# Designing a minibinder for a polyhydroxyalkanoic acid system protein

The starting design is a 94-residue helical minibinder aimed at a polyhydroxyalkanoic acid system protein from Longimonas. Nothing here has been measured: every structure and outcome is a computational prediction.

Target, possibly one domain of the protein: MSTINLSQSHSMGTSGARTAVEKVADQLKQKLGADYHWEDDTLKFDGGGASGTIDVQPEEVRVEIELGMLLSAMKGTVKKQAQGYLDQYLK

Starting binder: DEEEEEIEEEIEVLEKFIMEAIEADDEEILEALVKTFDKFYKKYGSEEALKLLIKLKKYKEKYKKAKGKKKKKVRKKLKKVFRKFLKLELKYKQ

The two are predicted to dock like this:
């Protein structure tokens, strides 16, 4: 099992960042099948192959992704795509 | 059963993701998957995992050589292997 940790600074404010993070989570759901829900300012996502958190802070977002064995074989691909979604929606 | 349908949908999405990764870089991803299946078999001793590993090795070689219609046929076989492995992995996930 493998863990991906990513962080991204932003200047959108917590409310704006929450909206952007939902878009990131929608992409993760579409690509990896993980559903999500909010707990305070932390988005929790969970699926059969991947699960984790996106913690929203005023000027930073922190992502942790836990991969099952099969997706661990392509950890680099998952990391690159997750980073791409963060780059796309967080400014 | 609503839970079972949701799991099947997740597996289908994951299967598509795996196949997309293979299409982008078939040699690197397929070799990593062979190692993953082997590790899974060695860890749990599952006879199904061994059968899937043997199939994966066979179809990996066919996929690298195949073109056109043959490649589409091998792609379908790889999809089935990954779908079955994902179900097997969930079974051993506690």
């Amino acid at each position: 099992m493998s863990t991906i940790n990513l962080s991204q600074s932003h200047s959108m404010g917590t409310s704006g960042a929450r909206t952007a993070v939902e878009k990131v989570a929608d992409q993760l759901k579409q690509k990896l099948g993980a559903d999500y829900h909010w707990e305070d300012d932390t988005l929790k996502f969970d699926g059969g192959g991947a699960s984790g958190t996106i913690d929203v802070q005023p000027e930073e977002v922190r992502v942790e992704i836990e991969l099952g064995m099969l997706l661990s074989a392509m950890k680099g691909t998952v990391k690159k795509q997750a980073q791409g979604y963060l780059d796309q929606y967080l400014k | 059963d609503e839970e079972e349908e949701e799991i099947e949908e997740e597996i289908e999405v994951l299967e598509k993701f795996i196949m997309e990764a293979i299409e982008a870089d078939d040699e690197e991803i397929l070799e990593a998957l062979v190692k993953t299946f082997d590790k899974f078999y060695k860890k749990y001793g599952s006879e199904e995992a061994l059968k899937l590993l043997i199939k994966l090795k066979k179809y990996k070689e066919k996929y690298k050589k195949a073109k056109g219609k043959k490649k589409k046929k091998v792609r379908k076989k790889l999809k089935k292997v990954f779908r079955k492995f994902l179900k097997l992995e969930l079974k051993y996930k506690q």

Three binder helices form the interface. Helix 1 lays Phe17 against the target's Leu32, Leu71, Met74, Val78 and Gln81, and its Glu20 makes a salt bridge with target Lys31. Helices 2 and 4 gather around the target's Met69 and Leu70, while helices 1 and 4 both reach its glycine loop at Gly48. Each candidate mutates the running best, initially this design, and is compared with it.

1. Does Ile18→Thr/Ala21→Trp improve the fit to the target? No, predicted binding is far worse. Ile18 rests on target Leu70 and Met74, and Ala21 just grazes Met74 and Thr77, but the candidate has no reliable placement. Lost hydrophobic contact or crowding by tryptophan could be responsible.

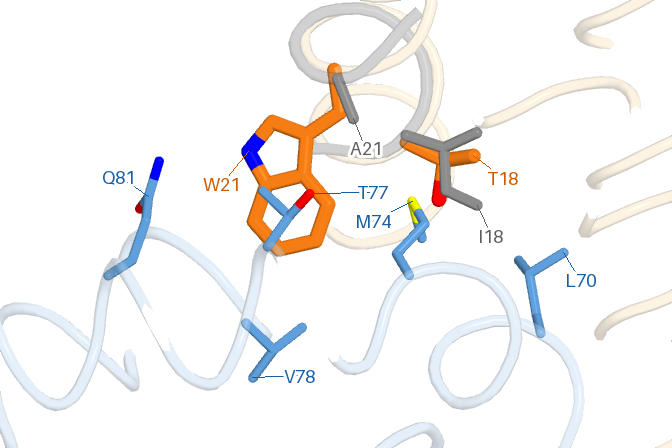
Ile18→Thr/Ala21→Trp near target Leu70, Met74 and Thr77, with old side chains gray, new ones orange and target residues blue. Only one of the repeated predictions is pictured each time, with dashes for its possible hydrogen bonds; the description keeps to bonds found in a majority of the models.

2. Is binding lost with Glu20→Tyr/Glu89→Tyr? Yes, predicted binding declines, and the complex becomes uncertain. Tyrosine cannot replace Glu20's salt bridge to target Lys31, and may not reproduce Glu89's hydrogen bond to the backbone of target Met69. Either loss could matter.

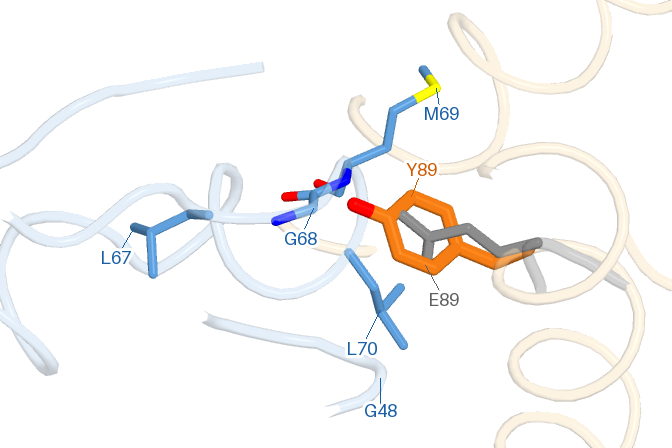
Glu89→Tyr, overlaid on the earlier design's pose, near target Met69 and Leu70.

3. Does Glu10→Asn/Leu14→Ile leave affinity intact? Yes, predicted affinity is about the same. Position 10 leaves the target's Gly47 and Gly48 and hydrogen-bonds to its Gly33 backbone and Asp35. Ile14 keeps target Leu71 but loses Leu32. Gains may offset losses, and the running best stays.

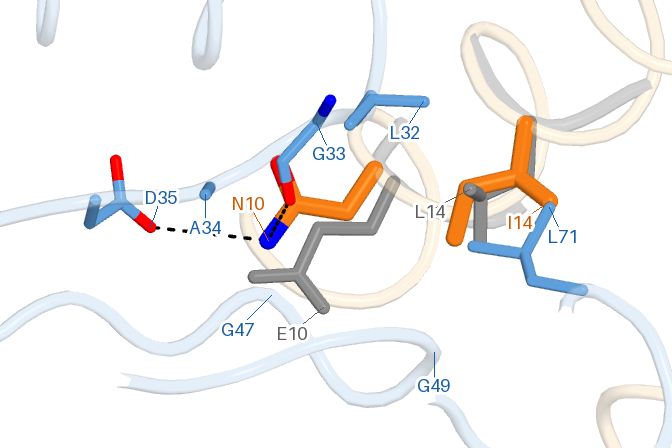
Glu10→Asn/Leu14→Ile among target Leu32, Gly33, Asp35, Gly47 and Leu71.

4. If Phe17→Gln/Lys93→Leu were the only difference, would binding stay the same? No, it is predicted to fall sharply, with no dependable pose. Glutamine puts a polar group in Phe17's largely hydrophobic pocket, and leucine cannot make Lys93's hydrogen bond to target Gly48. Their effects cannot be separated.

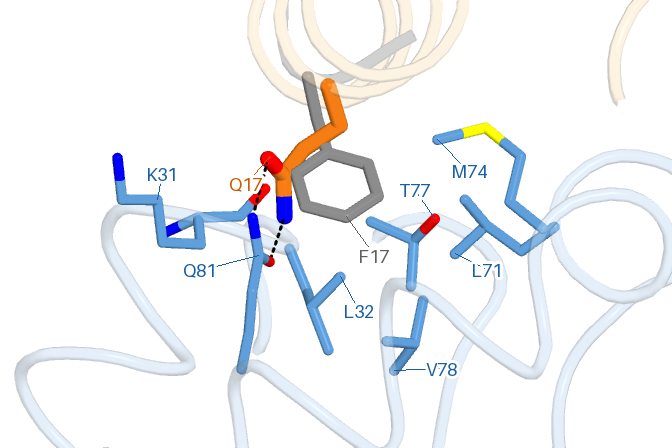
Phe17→Gln beside target Leu32, Leu71, Met74 and Val78.

5. What does Ile18→Phe do to binding? It reduces predicted binding. Isoleucine fits against target Leu70 and Met74, whereas phenylalanine yields no trustworthy placement. The ring is hydrophobic too, so its size or shape is the likely problem.

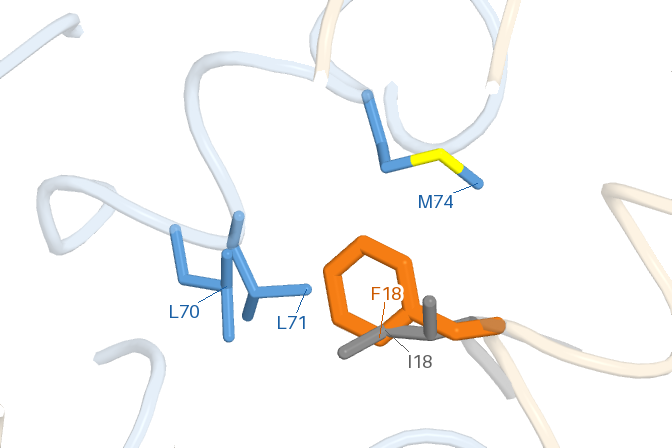
Ile18→Phe beside target Leu70, Leu71 and Met74.

6. Does Leu90→Phe make the surfaces more complementary? Yes, predicted binding improves. Both residues touch target Gly48, but a flat ring may lie better on glycine's exposed backbone. Binder Glu10 also gains a hydrogen bond to the backbone of target Gly49. This becomes the running best.

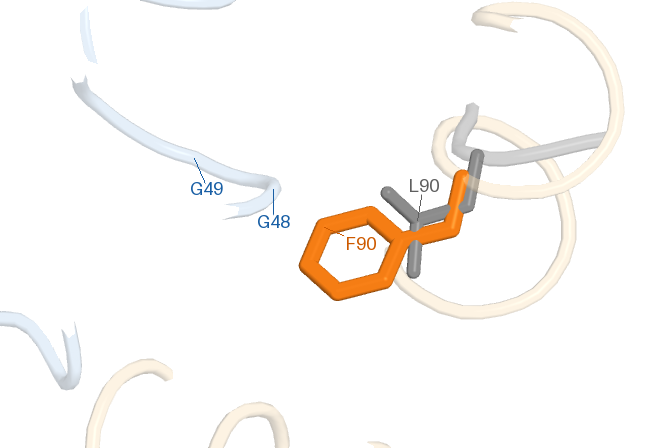
Leu90→Phe beside target Gly48 and Gly49.

7. Does Phe90→Tyr cost any binding? Yes, modelled binding declines. Position 90 loses steady contact with the target, Gly48 included. Tyrosine adds only a hydroxyl, which perhaps finds neither room nor a partner here.

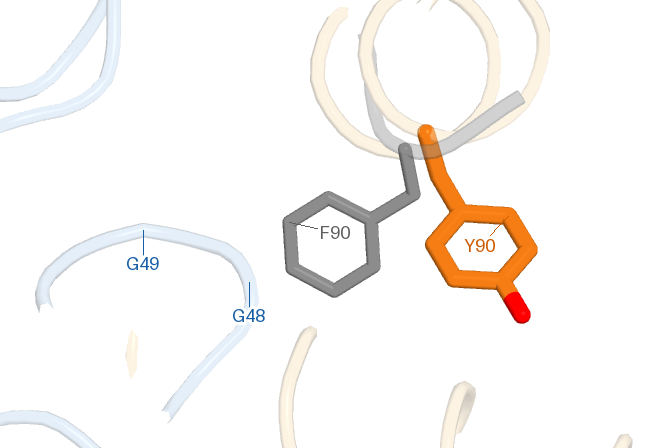
Phe90→Tyr beside target Gly48 and Gly49.

8. Does affinity survive Leu86→Val intact? No, predicted affinity drops. Valine still touches target Leu70, though binder Leu33 no longer does. The shorter side chain may leave a looser enclosure around that leucine.

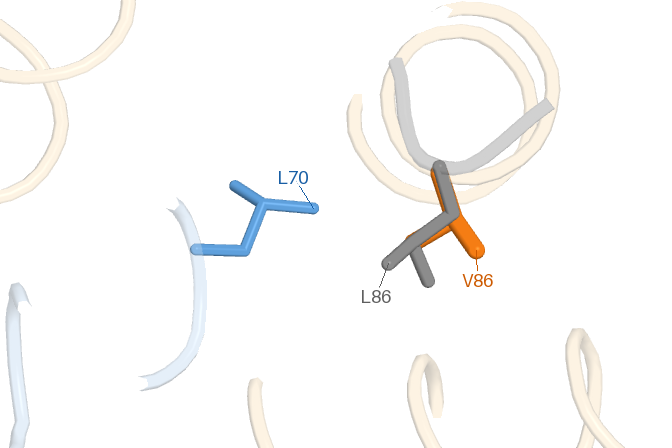
Leu86→Val beside target Leu70.

9. Would binding hold steady with Glu10→Thr/Leu14→Thr/Phe90→Tyr? No, it is expected to fall steeply. Thr10 loses the hydrogen bonds to target Gly48 and Gly49, Thr14 loses target Leu32, and Tyr90 again makes no steady contact. Tyr90 is unfavorable alone, and the threonines probably add to the cost.

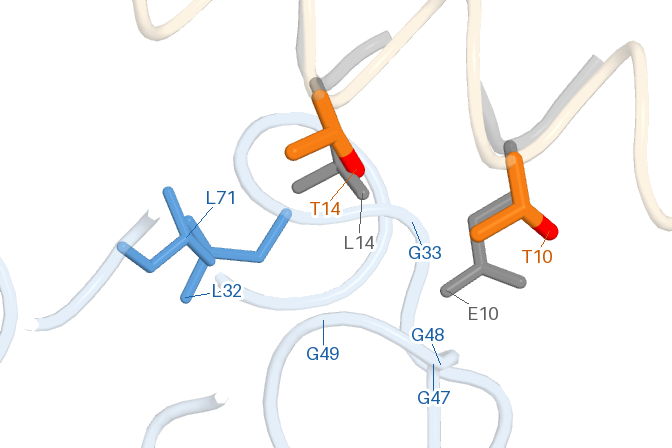
Glu10→Thr/Leu14→Thr near target Leu32, Gly47, Gly48, Gly49 and Leu71.

10. What follows from Glu6→Lys/Glu31→Asn/Thr36→Val? Predicted binding is enhanced. Position 6, previously without a steady partner, forms a salt bridge with target Asp35. Val36 swaps a hydroxyl for a methyl, keeping target Met69 and adding Ala73. Binder position 31 remains out of contact. No mutation earns sole credit, and all three join the running best.

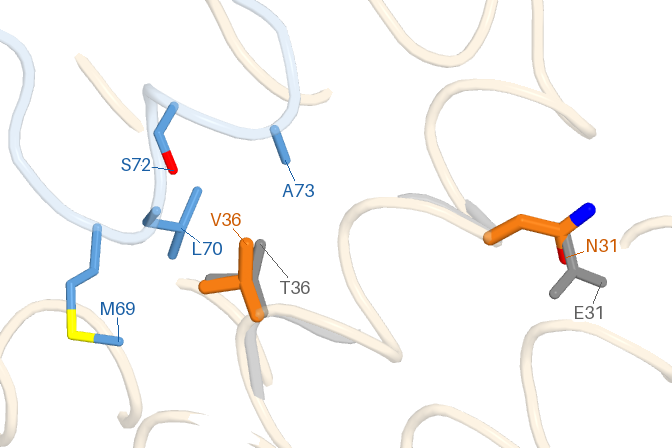
Thr36→Val/Glu31→Asn near target Met69, Ser72 and Ala73.

11. Does Ala32→Trp improve the fit? No, computed binding is much worse. Tryptophan touches target Ala73, as alanine does, while binder Leu33 loses target Met74. The bulky ring may wedge helix 2 away.

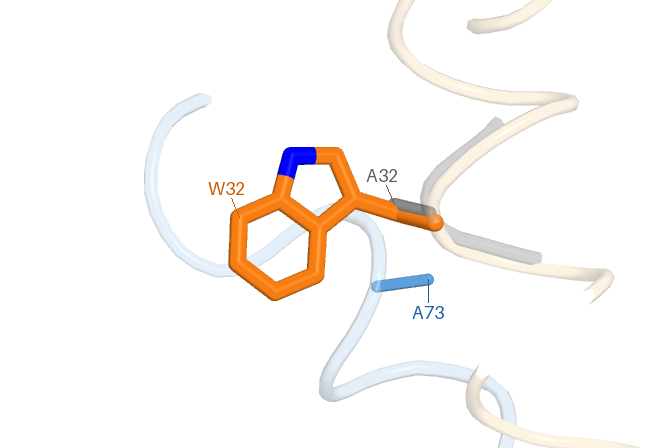
Ala32→Trp beside target Ala73.

12. Is binding sacrificed with Phe85→Leu? Yes, predicted binding falls a long way. Leucine still meets target Leu70, but binder Ile18 loses that residue and binder Leu33 loses target Met74. The ring seems to support the surrounding hydrophobic cluster.

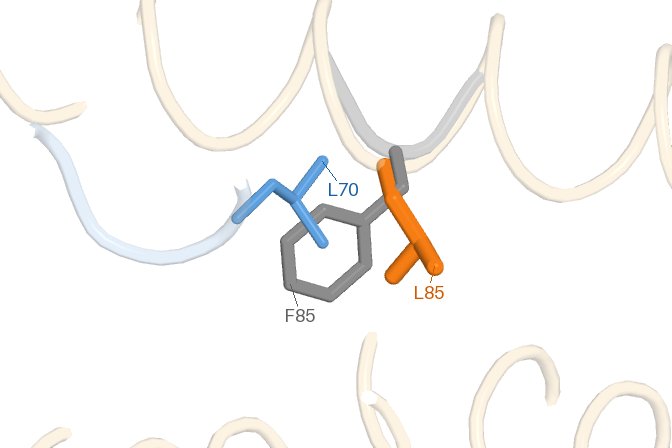
Phe85→Leu beside target Leu70.

13. Does Phe90→Gln preserve affinity? No, predicted affinity drops sharply. Glutamine makes no steady target contact, and although binder Leu14 now reaches target Gly48, Glu10 loses its hydrogen bond to target Gly49 and Glu89 lets go of target Met69. Together with tyrosine's result, this suggests position 90 prefers a nonpolar side chain.

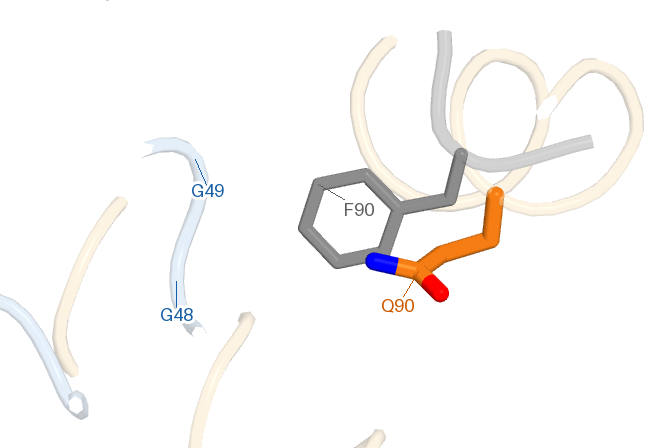
Phe90→Gln beside target Gly48 and Gly49.

14. With only Phe17→Tyr/Ile29→Leu changed, would binding stay the same? Yes, roughly so in the prediction. Tyr17 keeps most of the pocket, trades target Leu71 for Lys31, and hydrogen-bonds to target Gln81. Leu29 keeps target Met74 and adds Ala73. This hydroxyl finds a partner, but the pair brings no net gain and is not kept.

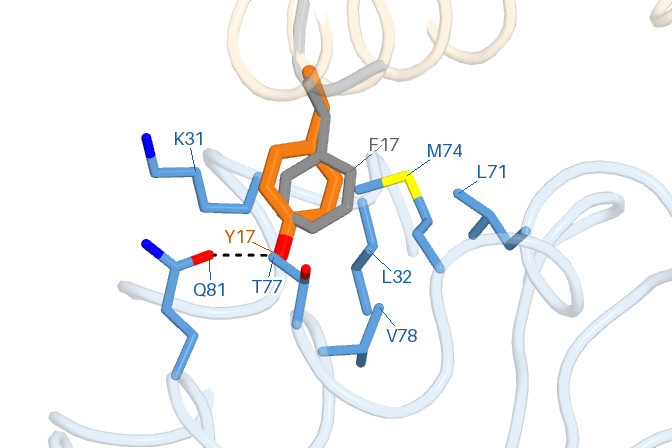
Phe17→Tyr among target Lys31, Leu32, Leu71, Met74 and Gln81.

15. How does Val13→Lys/Leu33→Ile affect binding? Predicted binding improves, making this the running best. Val13 sits against the target's Lys31, Leu32 and Gly33, whereas lysine only brushes that stretch. Ile33 keeps target Leu70 and Met74 but drops Ala73. These contacts do not explain the gain.

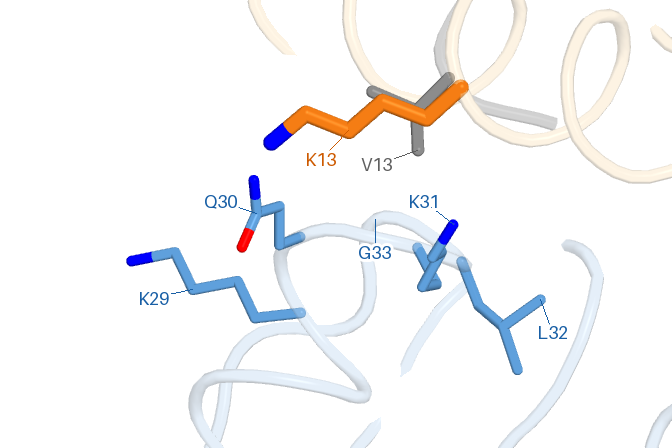
Val13→Lys beside the target stretch from Lys29 to Gly33.

16. Does Leu14→Ile/Phe40→Trp give a closer match to the target? No, predicted binding worsens greatly. Ile14 keeps target Leu32 and Leu71, and Trp40 keeps target Met69, but binder Ala21 and Ile33 both lose target Met74. Ile14 was tolerated in candidate 3, so tryptophan's bulk is a suspect, though never tested alone.

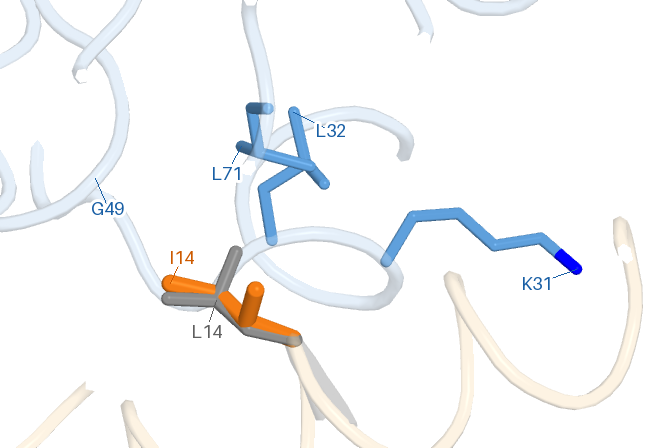
Leu14→Ile beside target Leu32 and Leu71.

17. Is binding lost with Phe40→Ala/Lys57→Met? No, predicted binding is roughly preserved. Alanine still touches target Met69, and position 57 on helix 3 stays off the interface. Binder Tyr44, Phe82 and Ile33 pick up target Met69, Leu70 and Ala73 respectively, perhaps compensating for the missing ring. The running best stays.

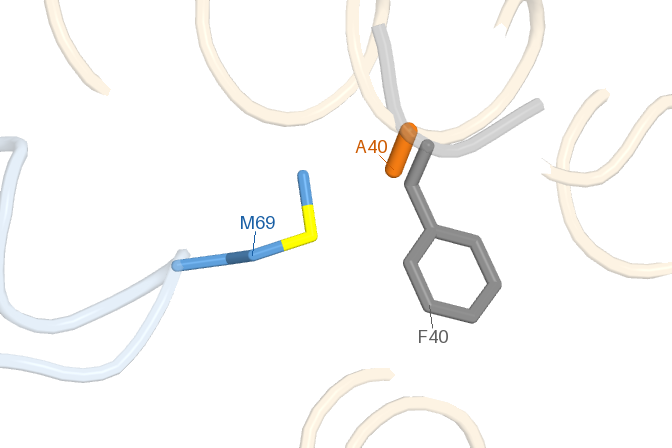
Phe40→Ala beside target Met69.

18. Does Glu10→Asn alone leave affinity intact? No, modelled affinity drops. Asparagine hydrogen-bonds to the backbone of target Gly33 but gives up glutamate's bonds to Gly48 and Gly49, probably for lack of reach. In candidate 3, where it was tolerated, it had different neighbors and also bonded to target Asp35.

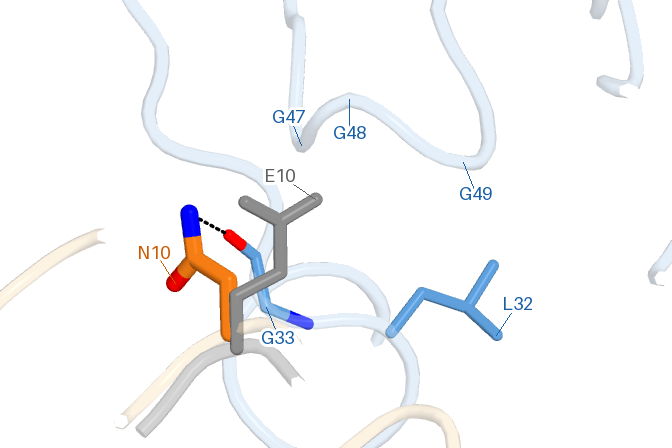
Glu10→Asn near target Gly33, Gly47, Gly48 and Gly49.

19. Would binding be unchanged by Leu14→Val/Phe40→Ala/Tyr44→Phe? No, it is predicted to decrease. Val14 retains target Leu32 and Leu71, Ala40 retains target Met69, and Phe44 only skims it. Binder Ala21 loses target Met74, but that also happens in candidate 17 without a net penalty, so the cause is unclear.

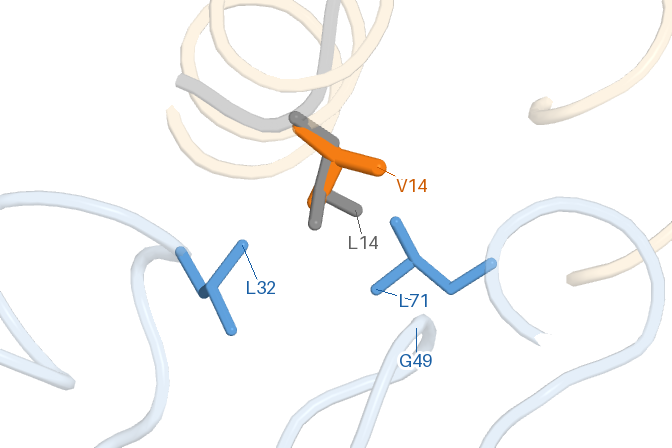
Leu14→Val beside target Leu32 and Leu71.

Candidate 15 is the best overall, carrying Glu6→Lys/Val13→Lys/Glu31→Asn/Leu33→Ile/Thr36→Val/Leu90→Phe. It is predicted to bind far better than the start, with a confidently modelled interface.

Final binder: DEEEEKIEEEIEKLEKFIMEAIEADDEEILNAIVKVFDKFYKKYGSEEALKLLIKLKKYKEKYKKAKGKKKKKVRKKLKKVFRKFLKLEFKYKQ

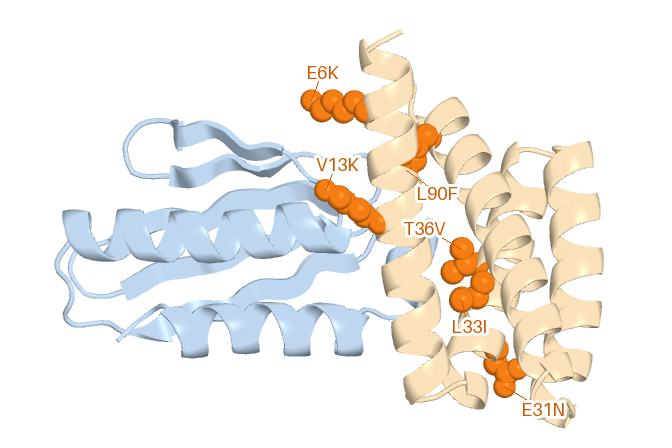
The final complex, with the target pale blue, the binder pale orange and side chains that differ from the start as orange spheres.

The predictions favor closely fitted hydrophobic side chains around the target's Met69, Leu70, Leu71 and Met74. On the binder, that means Leu14, Ile18, Ile33, Val36, Phe85 and Leu86, with small alanines at 21 and 32. Position 17 suits an aromatic ring, either phenylalanine or, in one paired change, tyrosine.

At the target's glycine loop, they favor Phe90 lying on the backbone, with Glu10 and Lys93 supplying hydrogen bonds. The best design also keeps Glu20 paired with target Lys31 and Glu89 bonded to the backbone of target Met69 and Leu70, though neither is tested alone.

They disfavor extra bulk at binder positions 18 and 32, smaller side chains at 85 and 86, polar groups at 90, and shortening Glu10. Every candidate that adds a tryptophan, whether at 21, 32 or 40, is predicted to bind far worse.